# Modifying a minibinder against a putative tail assembly chaperone from Gorganvirus

Target sequence: MNISKLSNALGALVKDDTKWLTISDSFKLCVGRLSVESQVYNSRMSDWVSKNKQVDQEFFNNIYAYVINEDTVSFISEVLIIDWDLIDDDGKKVKFTSKGIKEILEHPSLGVPICTRVLQFAMLGENFNAKWEDKIVKNS

Starting binder: SLVEEVYEVYVELVREAGSDIESQVRKLMEKDISDELQLAVIGLLVYFMNNPEEHREMIEEVKKLLEQ

Predicted starting complex, target first:
Amino acid sequence: MNISKLSNALGALVKDDTKWLTISDSFKLCVGRLSVESQVYNSRMSDWVSKNKQVDQEFFNNIYAYVINEDTVSFISEVLIIDWDLIDDDGKKVKFTSKGIKEILEHPSLGVPICTRVLQFAMLGENFNAKWEDKIVKNS
Amino acid sequence: SLVEEVYEVYVELVREAGSDIESQVRKLMEKDISDELQLAVIGLLVYFMNNPEEHREMIEEVKKLLEQ
């Protein structure tokens, strides 16, 4: 087993809580792993549930029946999306805001594709495999 | 209807990937369907992740259907 294969195997055992998802050259999202084993997910989900107790019950019923609604946008923006790297047409960075990401997810043509990509990405544990080489360097 | 389309896709996912939700997500990503249908099916999978008893019941029902 070479070093690269060992590093990959070890990364599968130790998962990161967040990873960057590239939407385009100028737009990237920091996405949280959708898992009860993730501290980031547990903390954000707990906060979200406490604010939205009725919505928690309605969310799961509604996401099945709807493509985009307020509950889906709220869950993805407040639980799964941590940050963004967004560059405007002038080449300048745009500050991440809760309002800004919700406007993108509510967009009639952009919202559905982005929500779908974020959910698919967050649900697959292999997208969050740690890079063993980075952990070795930081600990040295 | 969208509900009927979601059900048909989900039945296919169970046939192809069994009951494991991550395996079902991987298969779903391979399907040539609209983004709206993708999102709706993913929503159902998130629902089952958070409602394991209902997930078990659905799997039993779909498996009976597939045995006919």
């Amino acid at each position: 087993m070479n070093i690269s294969k060992l590093s990959n195997a070890l990364g599968a055992l130790v998962k990161d809580d967040t990873k960057w998802l590239t939407i385009s050259d100028s737009f990237k999202l920091c996405v949280g792993r959708l898992s009860v084993e993730s501290q980031v997910y547990n903390s954000r989900m707990s906060d979200w549930v406490s604010k939205n107790k009725q919505v928690d019950q309605e969310f799961f019923n509604n996401i099945y029946a709807y493509v985009i609604n307020e509950d889906t946008v709220s869950f993805i923006s407040e639980v799964l999306i941590i940050d963004w790297d967004l560059i405007d047409d002038d080449g300048k960075k745009v500050k991440f805001t809760s309002k800004g990401i919700k406007e993108i997810l509510e967009h009639p043509s952009l919202g559905v594709p982005i929500c779908t990509r974020v959910l698919q990405f967050a649900m697959l544990g292999e997208n969050f495999n740690a890079k063993w080489e980075d952990k070795i360097v930081k600990n040295s | 209807s969208l509900v009927e389309e979601v059900y048909e896709v989900y039945v296919e996912l169970v046939r192809e990937a069994g009951s494991d939700i991550e395996s079902q997500v991987r298969k779903l990503m391979e399907k040539d369907i609209s983004d709206e249908l993708q999102l709706a099916v993913i929503g159902l999978l998130v629902y089952f992740m958070n409602n394991p008893e209902e997930h078990r019941e659905m799997i039993e029902e779909v498996k009976k259907l597939l045995e006919q």

None of these binders has been made or assayed, so every structure and binding effect described here is a prediction.

## Step 1: V41A

Binder Val41 sits in helix 3 and has no lasting contact with the target. Trimming it to alanine leaves predicted affinity about the same. Ala41 makes no lasting contact either, so the two lost methyl groups probably add little to the interface. The starting design remains the current lead.

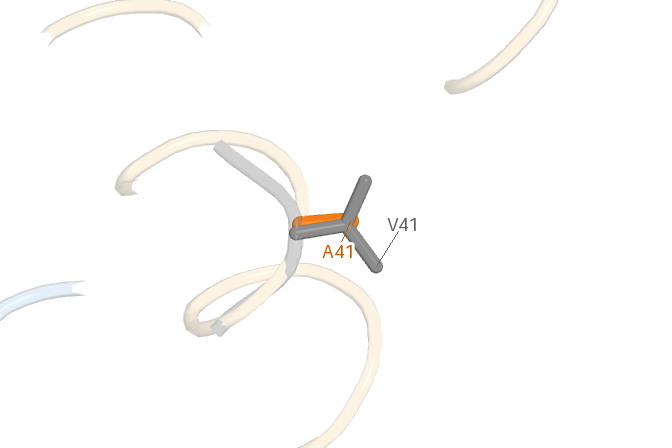
V41A, with no target residue near enough to draw; close-ups show the old side chain in gray, the new one in orange and target residues in blue. These views use one predicted model apiece and draw its polar contacts as dashes; the text follows the consensus of the predictions, so the two can differ.

## Step 2: R26K

Arg26, in binder helix 2, rests against target Leu124 and forms a salt bridge with target Glu126. The lysine version scores level with the current lead and is not kept. Lys26 preserves both contacts, which suggests that either long, positively charged side chain can do this job.

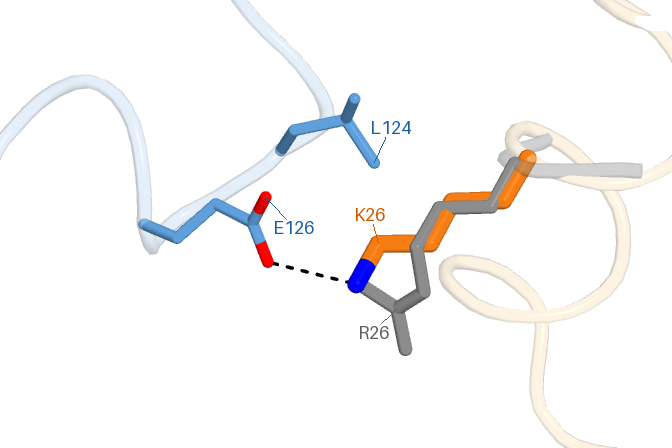
R26K beside target Leu124 and Glu126.

## Step 3: L39I and I42V

Both changes are in binder helix 3, where Leu39 nestles among target Val67, Ile68, Val112 and Cys115, and Ile42 lies against target Leu119 and Gln120. Predicted affinity decreases, and the pair is dropped. The variant has no reliable docking position. Both replacements are hydrophobic, so shape is the likely problem, though this step cannot say which is responsible.

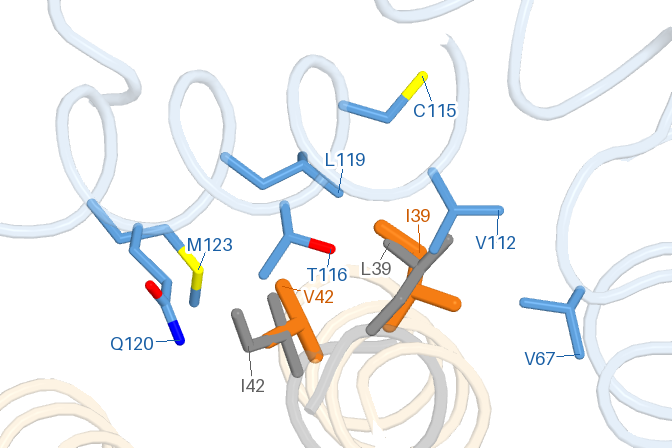
L39I and I42V with target Val67, Val112, Cys115, Leu119 and Gln120.

## Step 4: E22K

Glu22, in binder helix 2, touches target Leu124 and sits near the like charge of target Glu126. With lysine here, the modelled interaction gets much weaker, and the binder's placement becomes uncertain. Reversing the charge looks helpful on paper, but the glutamate seems to supply something that outweighs any repulsion.

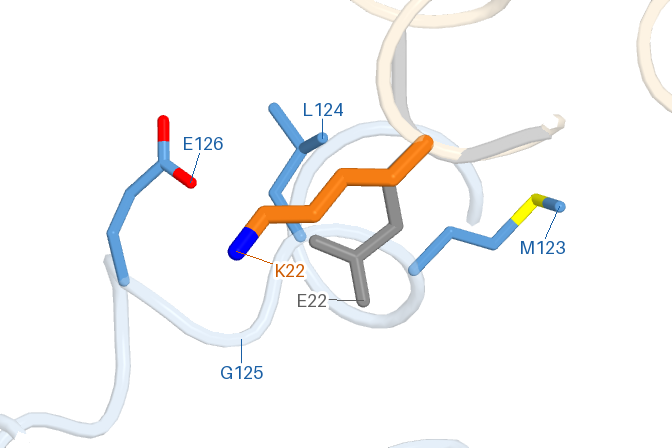
E22K overlaid on the earlier pose, near target Leu124, Gly125 and Glu126.

## Step 5: L39I

This time only binder Leu39 changes, in its hydrophobic niche of target Val67, Ile68, Val112 and Cys115. The variant scores far below the current lead, with no dependable pose. Isoleucine branches closer to the backbone than leucine, so it may fill the niche badly and suit the helix less well. This change could account for the loss in step 3, leaving the effect of I42V unresolved.

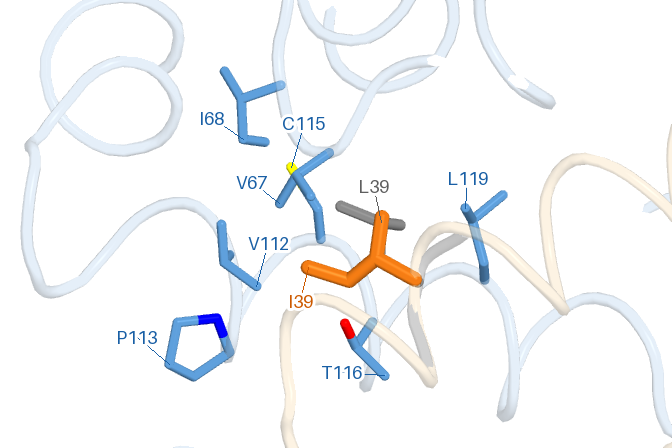
L39I placed on the earlier pose, among target Val67, Ile68, Val112 and Cys115.

## Step 6: M49R

Met49, near the end of binder helix 3, leans on target Met123. With arginine in its place, predicted affinity increases, and this variant becomes the current lead. Arg49 keeps the Met123 contact and adds hydrogen bonds to the backbone of target Leu34 and Met123. Its long stem can stand in for methionine while its tip donates to backbone carbonyls, which probably explains the gain.

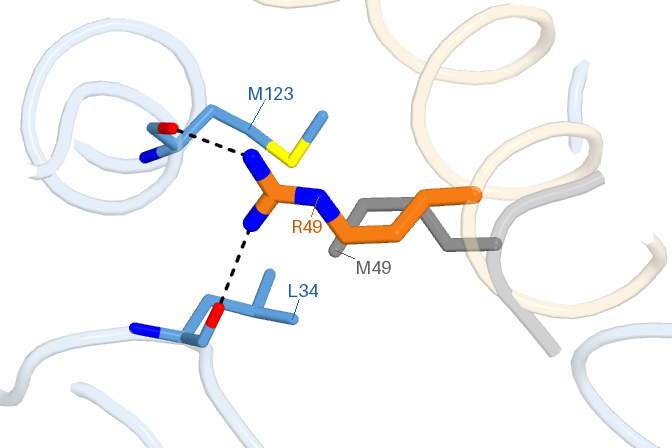
M49R next to target Leu34 and Met123.

## Step 7: V25E

In the current lead, Val25 of binder helix 2 fits against target Gln120, Met123 and Leu124. Glutamate makes this a much poorer predicted binder, with no well-defined pose. A longer, charged side chain probably suits this close, largely nonpolar contact badly.

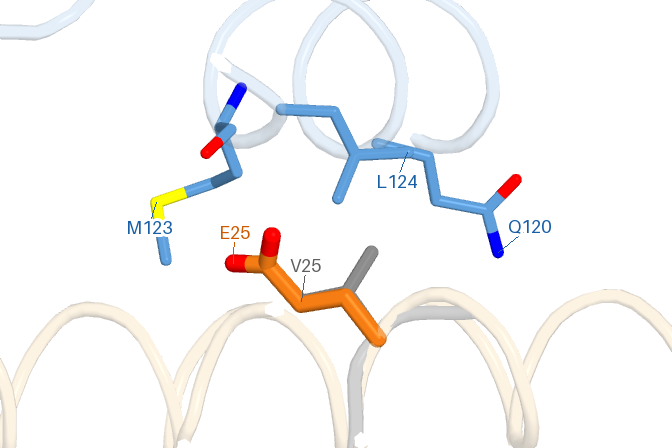
V25E superimposed on the earlier pose, facing target Gln120, Met123 and Leu124.

## Step 8: E22F

Binder Glu22 still touches target Leu124 near Glu126, and in the current lead it also hydrogen-bonds to the backbone of target Gly125. Phenylalanine sends predicted affinity sharply down, and the docking is unreliable. Neither this ring nor the earlier lysine can accept a hydrogen bond, which may be what the site requires.

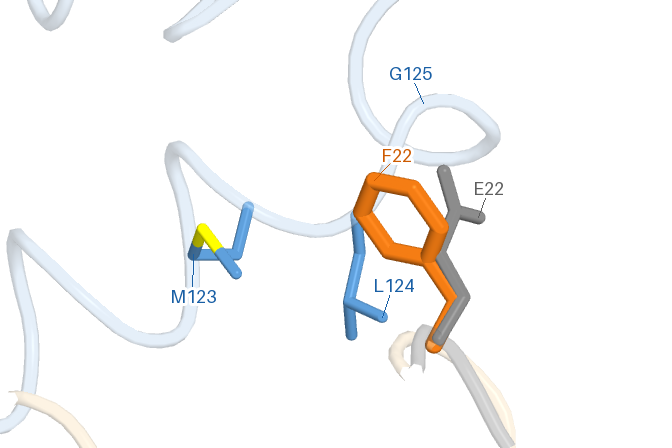
E22F laid over the earlier pose, by target Met123, Leu124 and Gly125.

## Step 9: L44W

Leu44, in binder helix 3, touches target Tyr64 in the starting design but has no persistent target contact in the current lead. The tryptophan variant scores far lower and cannot be placed with confidence. Lost contacts do not explain this; the large ring may simply crowd the edge of the interface.

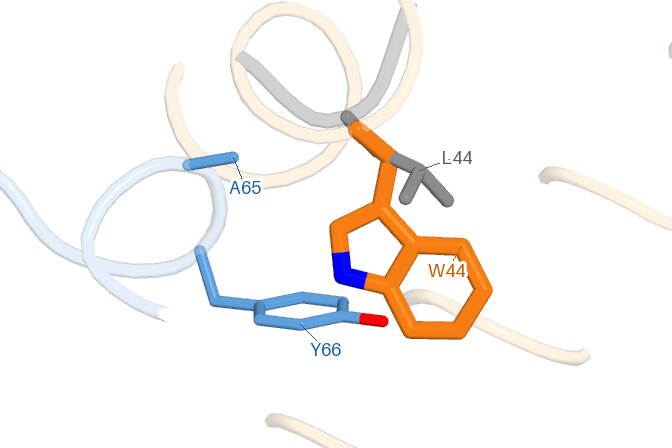
L44W overlaid on the earlier pose, near target Ala65 and Tyr66.

## Step 10: R49E

Binder Arg49 lies on target Met123 and hydrogen-bonds to the backbone of target Leu34 and Met123. Swapping it for glutamate makes the modelled interaction far weaker, leaving no trustworthy pose. A carboxylate cannot donate those bonds, and it would likely be repelled by the carbonyl oxygens that suit arginine.

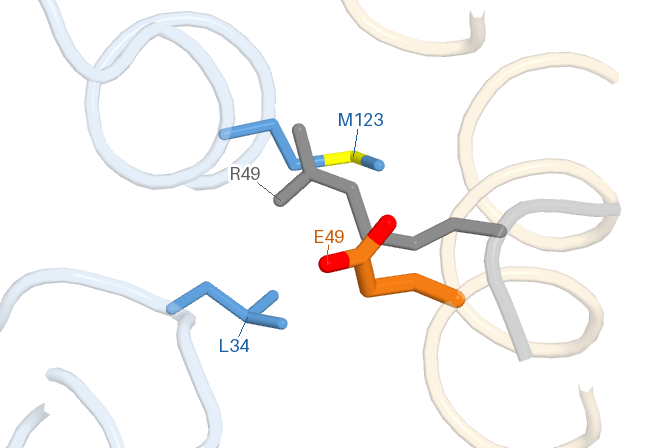
R49E with target Leu34 and Met123.

## Step 11: V25M and Q38Y

Binder Val25 contacts target Gln120, Met123 and Leu124, while Gln38, in binder helix 3, hydrogen-bonds to that same Gln120. Together the changes decrease predicted affinity greatly, and no convincing pose emerges. Methionine may be too long for a space that valine fits, or tyrosine may forfeit the hydrogen bond. The two effects cannot be separated here.

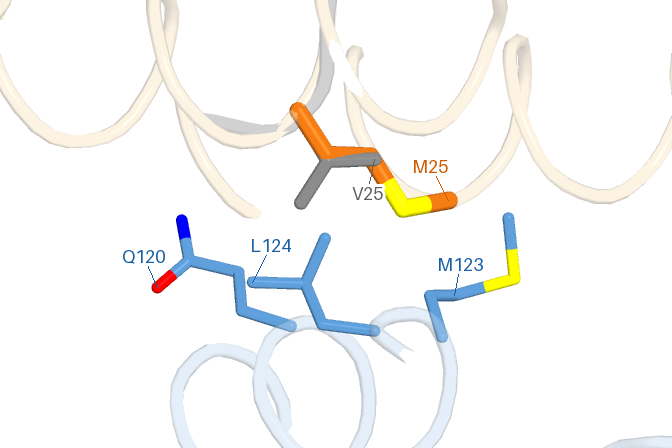
V25M on the earlier pose, beside target Gln120, Met123 and Leu124.

## Step 12: L45R

Leu45, in binder helix 3, only grazes target Met123. With arginine, the design is a far poorer predicted binder, and its position on the target is uncertain. So light a contact hardly explains the loss. Perhaps the charge sits badly beside the nonpolar interface, or the leucine helps hold the binder's helices together.

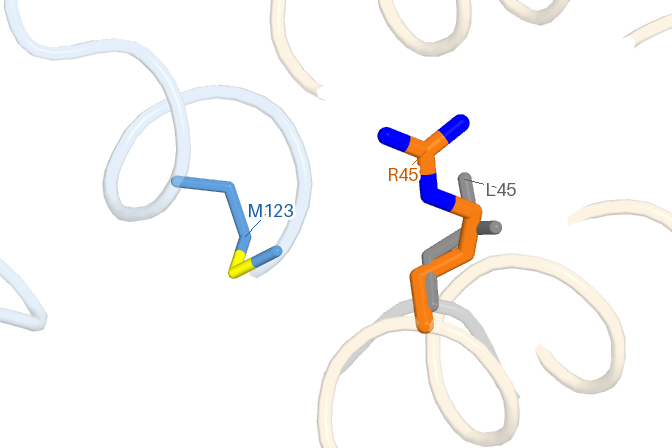
L45R superimposed on the earlier pose, near target Met123.

## Step 13: E22L

Leucine now replaces binder Glu22, the residue that meets target Leu124 and the Gly125 backbone close to Glu126. The result falls far below the current lead, again without a reliable pose. Positive, aromatic and aliphatic replacements have all done badly here. The simplest inference is that the hydrogen bond from glutamate matters more than relief from the nearby negative charge.

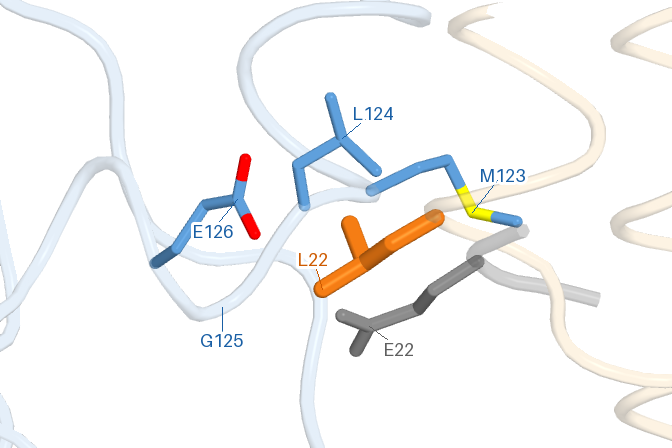
E22L laid over the earlier pose, by target Leu124, Gly125 and Glu126.

## Step 14: V46K and N51Q

Val46, in binder helix 3, sits against target Leu34 and Met123, and Asn51, in the following loop, just brushes target Phe60 and Asn61. The modelled interaction gets much weaker, with no settled pose. Forcing a charged lysine between hydrophobic residues is the likelier cause, although neither change is tried alone.

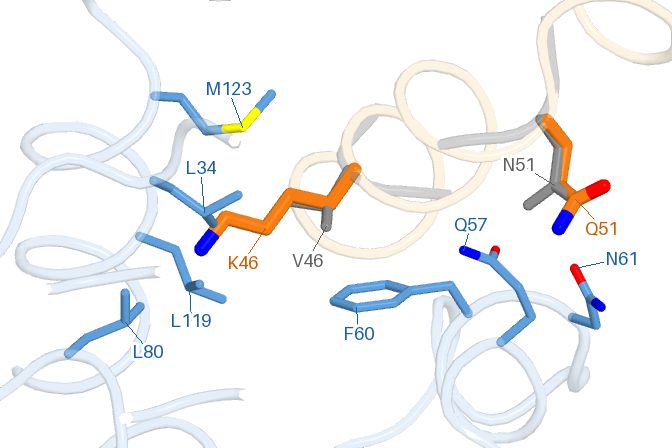
V46K and N51Q on the earlier pose, with target Leu34, Phe60, Asn61 and Met123.

## Step 15: Q38F and L44F

In binder helix 3, Gln38 hydrogen-bonds to target Gln120, while Leu44 has no regular partner on the target. Putting phenylalanine at both positions decreases predicted affinity steeply and leaves the docking unclear. Phe38 cannot make that hydrogen bond, and Phe44 may be too bulky, as suspected for tryptophan. Either or both could be responsible.

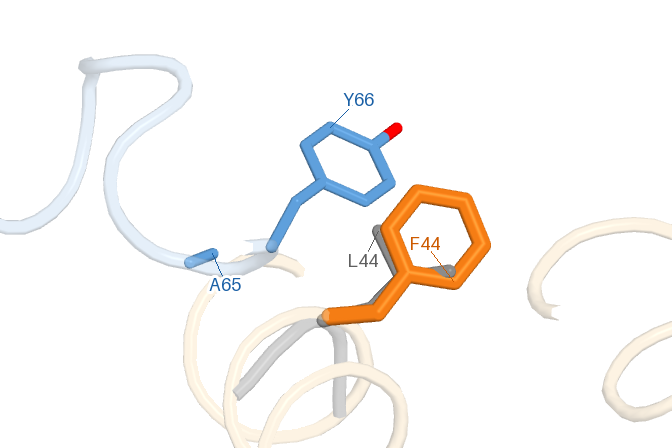
L44F overlaid on the earlier pose, near target Ala65 and Tyr66.

## Step 16: R49P

Proline takes the place of binder Arg49, which contacts target Met123 and bonds to the backbone there and at target Leu34. This variant scores below the current lead. The binder shifts on the target, and Pro49 holds no lasting contact with it. Proline has neither the reach nor the hydrogen-bond donors of arginine, and it may also distort the end of the helix.

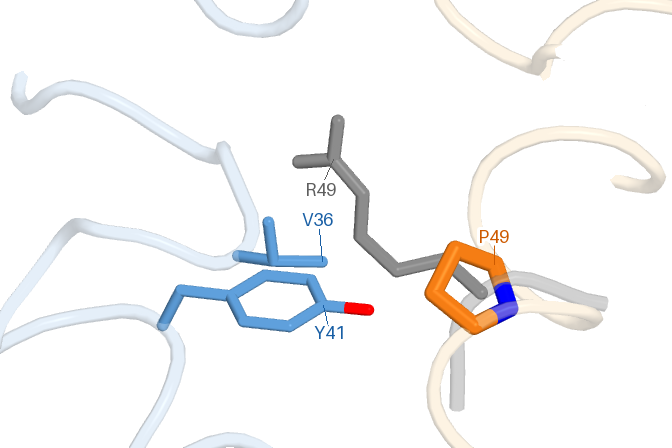
R49P with the old binder laid onto the new pose, near target Val36 and Tyr41.

## Step 17: E36I and I42R

Early in binder helix 3, Glu36 makes only glancing contact with target Val112, whereas Ile42 presses on target Leu119 and Gln120. The double change gives a much poorer predicted binder that has no dependable pose. A long, charged arginine probably fits badly where the compact isoleucine sat, but a contribution from E36I cannot be excluded.

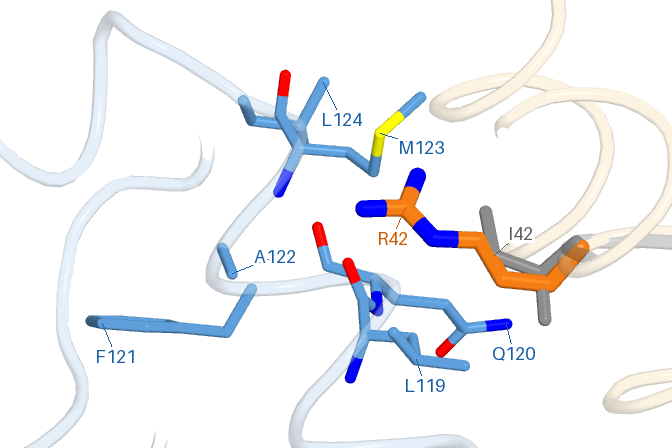
I42R placed on the earlier pose, with target Leu119, Gln120 and Met123.

## Step 18: Y47H and N50L

At the end of binder helix 3, Tyr47 lies against target Phe60 and Asn61, and Asn50 also touches Phe60. Predicted affinity increases greatly, and this variant, which retains Arg49, becomes the current lead.

His47 and Leu50 both contact target Phe60, while the contact from position 47 to Asn61 is gone. Leucine plausibly makes a better partner for a phenyl ring than polar asparagine, and histidine offers a smaller ring that may fit more easily. Because the changes arrive together, the gain belongs to the pair.

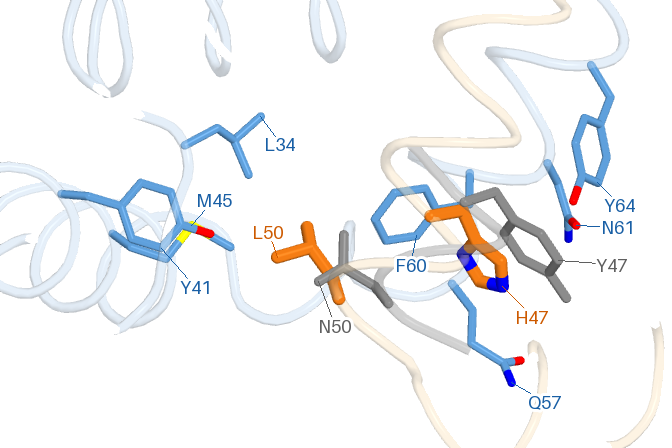
Y47H and N50L with target Leu34, Phe60, Asn61 and Tyr64.

## Step 19: E36D and K63R

Binder Glu36 only skims target Val112, and Lys63, in binder helix 4, has no lasting target contact. The modelled interaction is essentially unchanged, so the current lead stays. Asp36 skims Val112 too, and Arg63 likewise finds no partner, as might be expected of charge-preserving swaps outside the main interface. Elsewhere, binder His47 gains a hydrogen bond to the backbone of target Phe60 and binder Leu50 reaches target Leu34, without a clear predicted benefit.

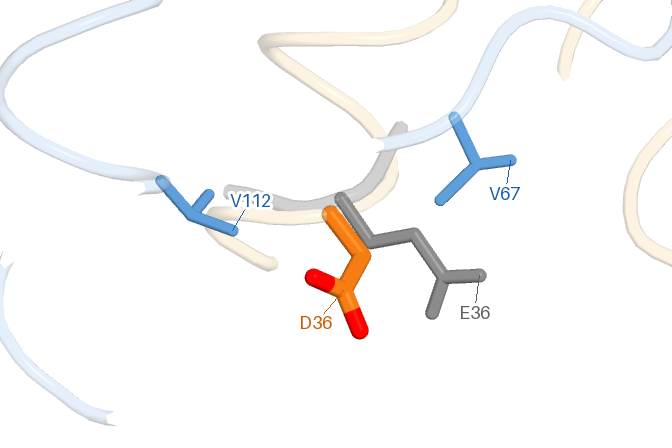
E36D near target Val67 and Val112.

## The best design

The best design comes from step 18 and carries M49R, Y47H and N50L. It scores far above the starting binder, and its interface is predicted with confidence.

Final sequence: SLVEEVYEVYVELVREAGSDIESQVRKLMEKDISDELQLAVIGLLVHFRLNPEEHREMIEEVKKLLEQ

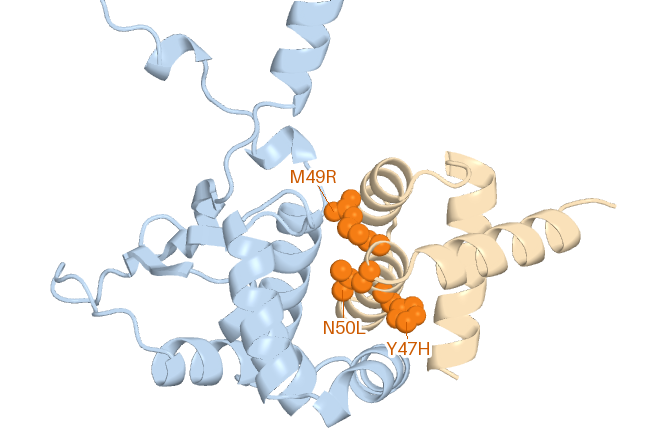
The final complex, with the target in pale blue, the binder in pale orange and the side chains that differ from the start as orange spheres.

## What this target wants from a binder

The predictions favor a closely fitted hydrophobic face on binder helices 2 and 3. Leu39 meets target Ile68, Val112 and Cys115, and even isoleucine is a poor substitute. Val25 covers target Met123 and Leu124, Ile42 lies on target Leu119 and Gln120, and Val46 meets target Leu34 and Met123. Compact nonpolar side chains look preferable at these three positions, though the evidence for 42 and 46 comes only from paired changes.

Around that face, the models favor specific polar partners. Binder position 22 prefers glutamate, which bonds to the backbone of target Gly125, despite the nearby Glu126. Position 26 can pair with Glu126 through either arginine or lysine. Gln38 supplies a hydrogen bond to target Gln120, and both variants with an aromatic residue there score poorly, each alongside another change.

The predicted gains all come at the end of binder helix 3. Arginine at 49 reaches the backbone of target Leu34 and Met123, and His47 and Leu50 together cover target Phe60.

The predictions argue against charges on the hydrophobic face, arginine at binder position 45, large rings at 44, and glutamate or proline at 49. Conservative changes at binder positions 36, 41 and 63 appear tolerated but bring no predicted gain.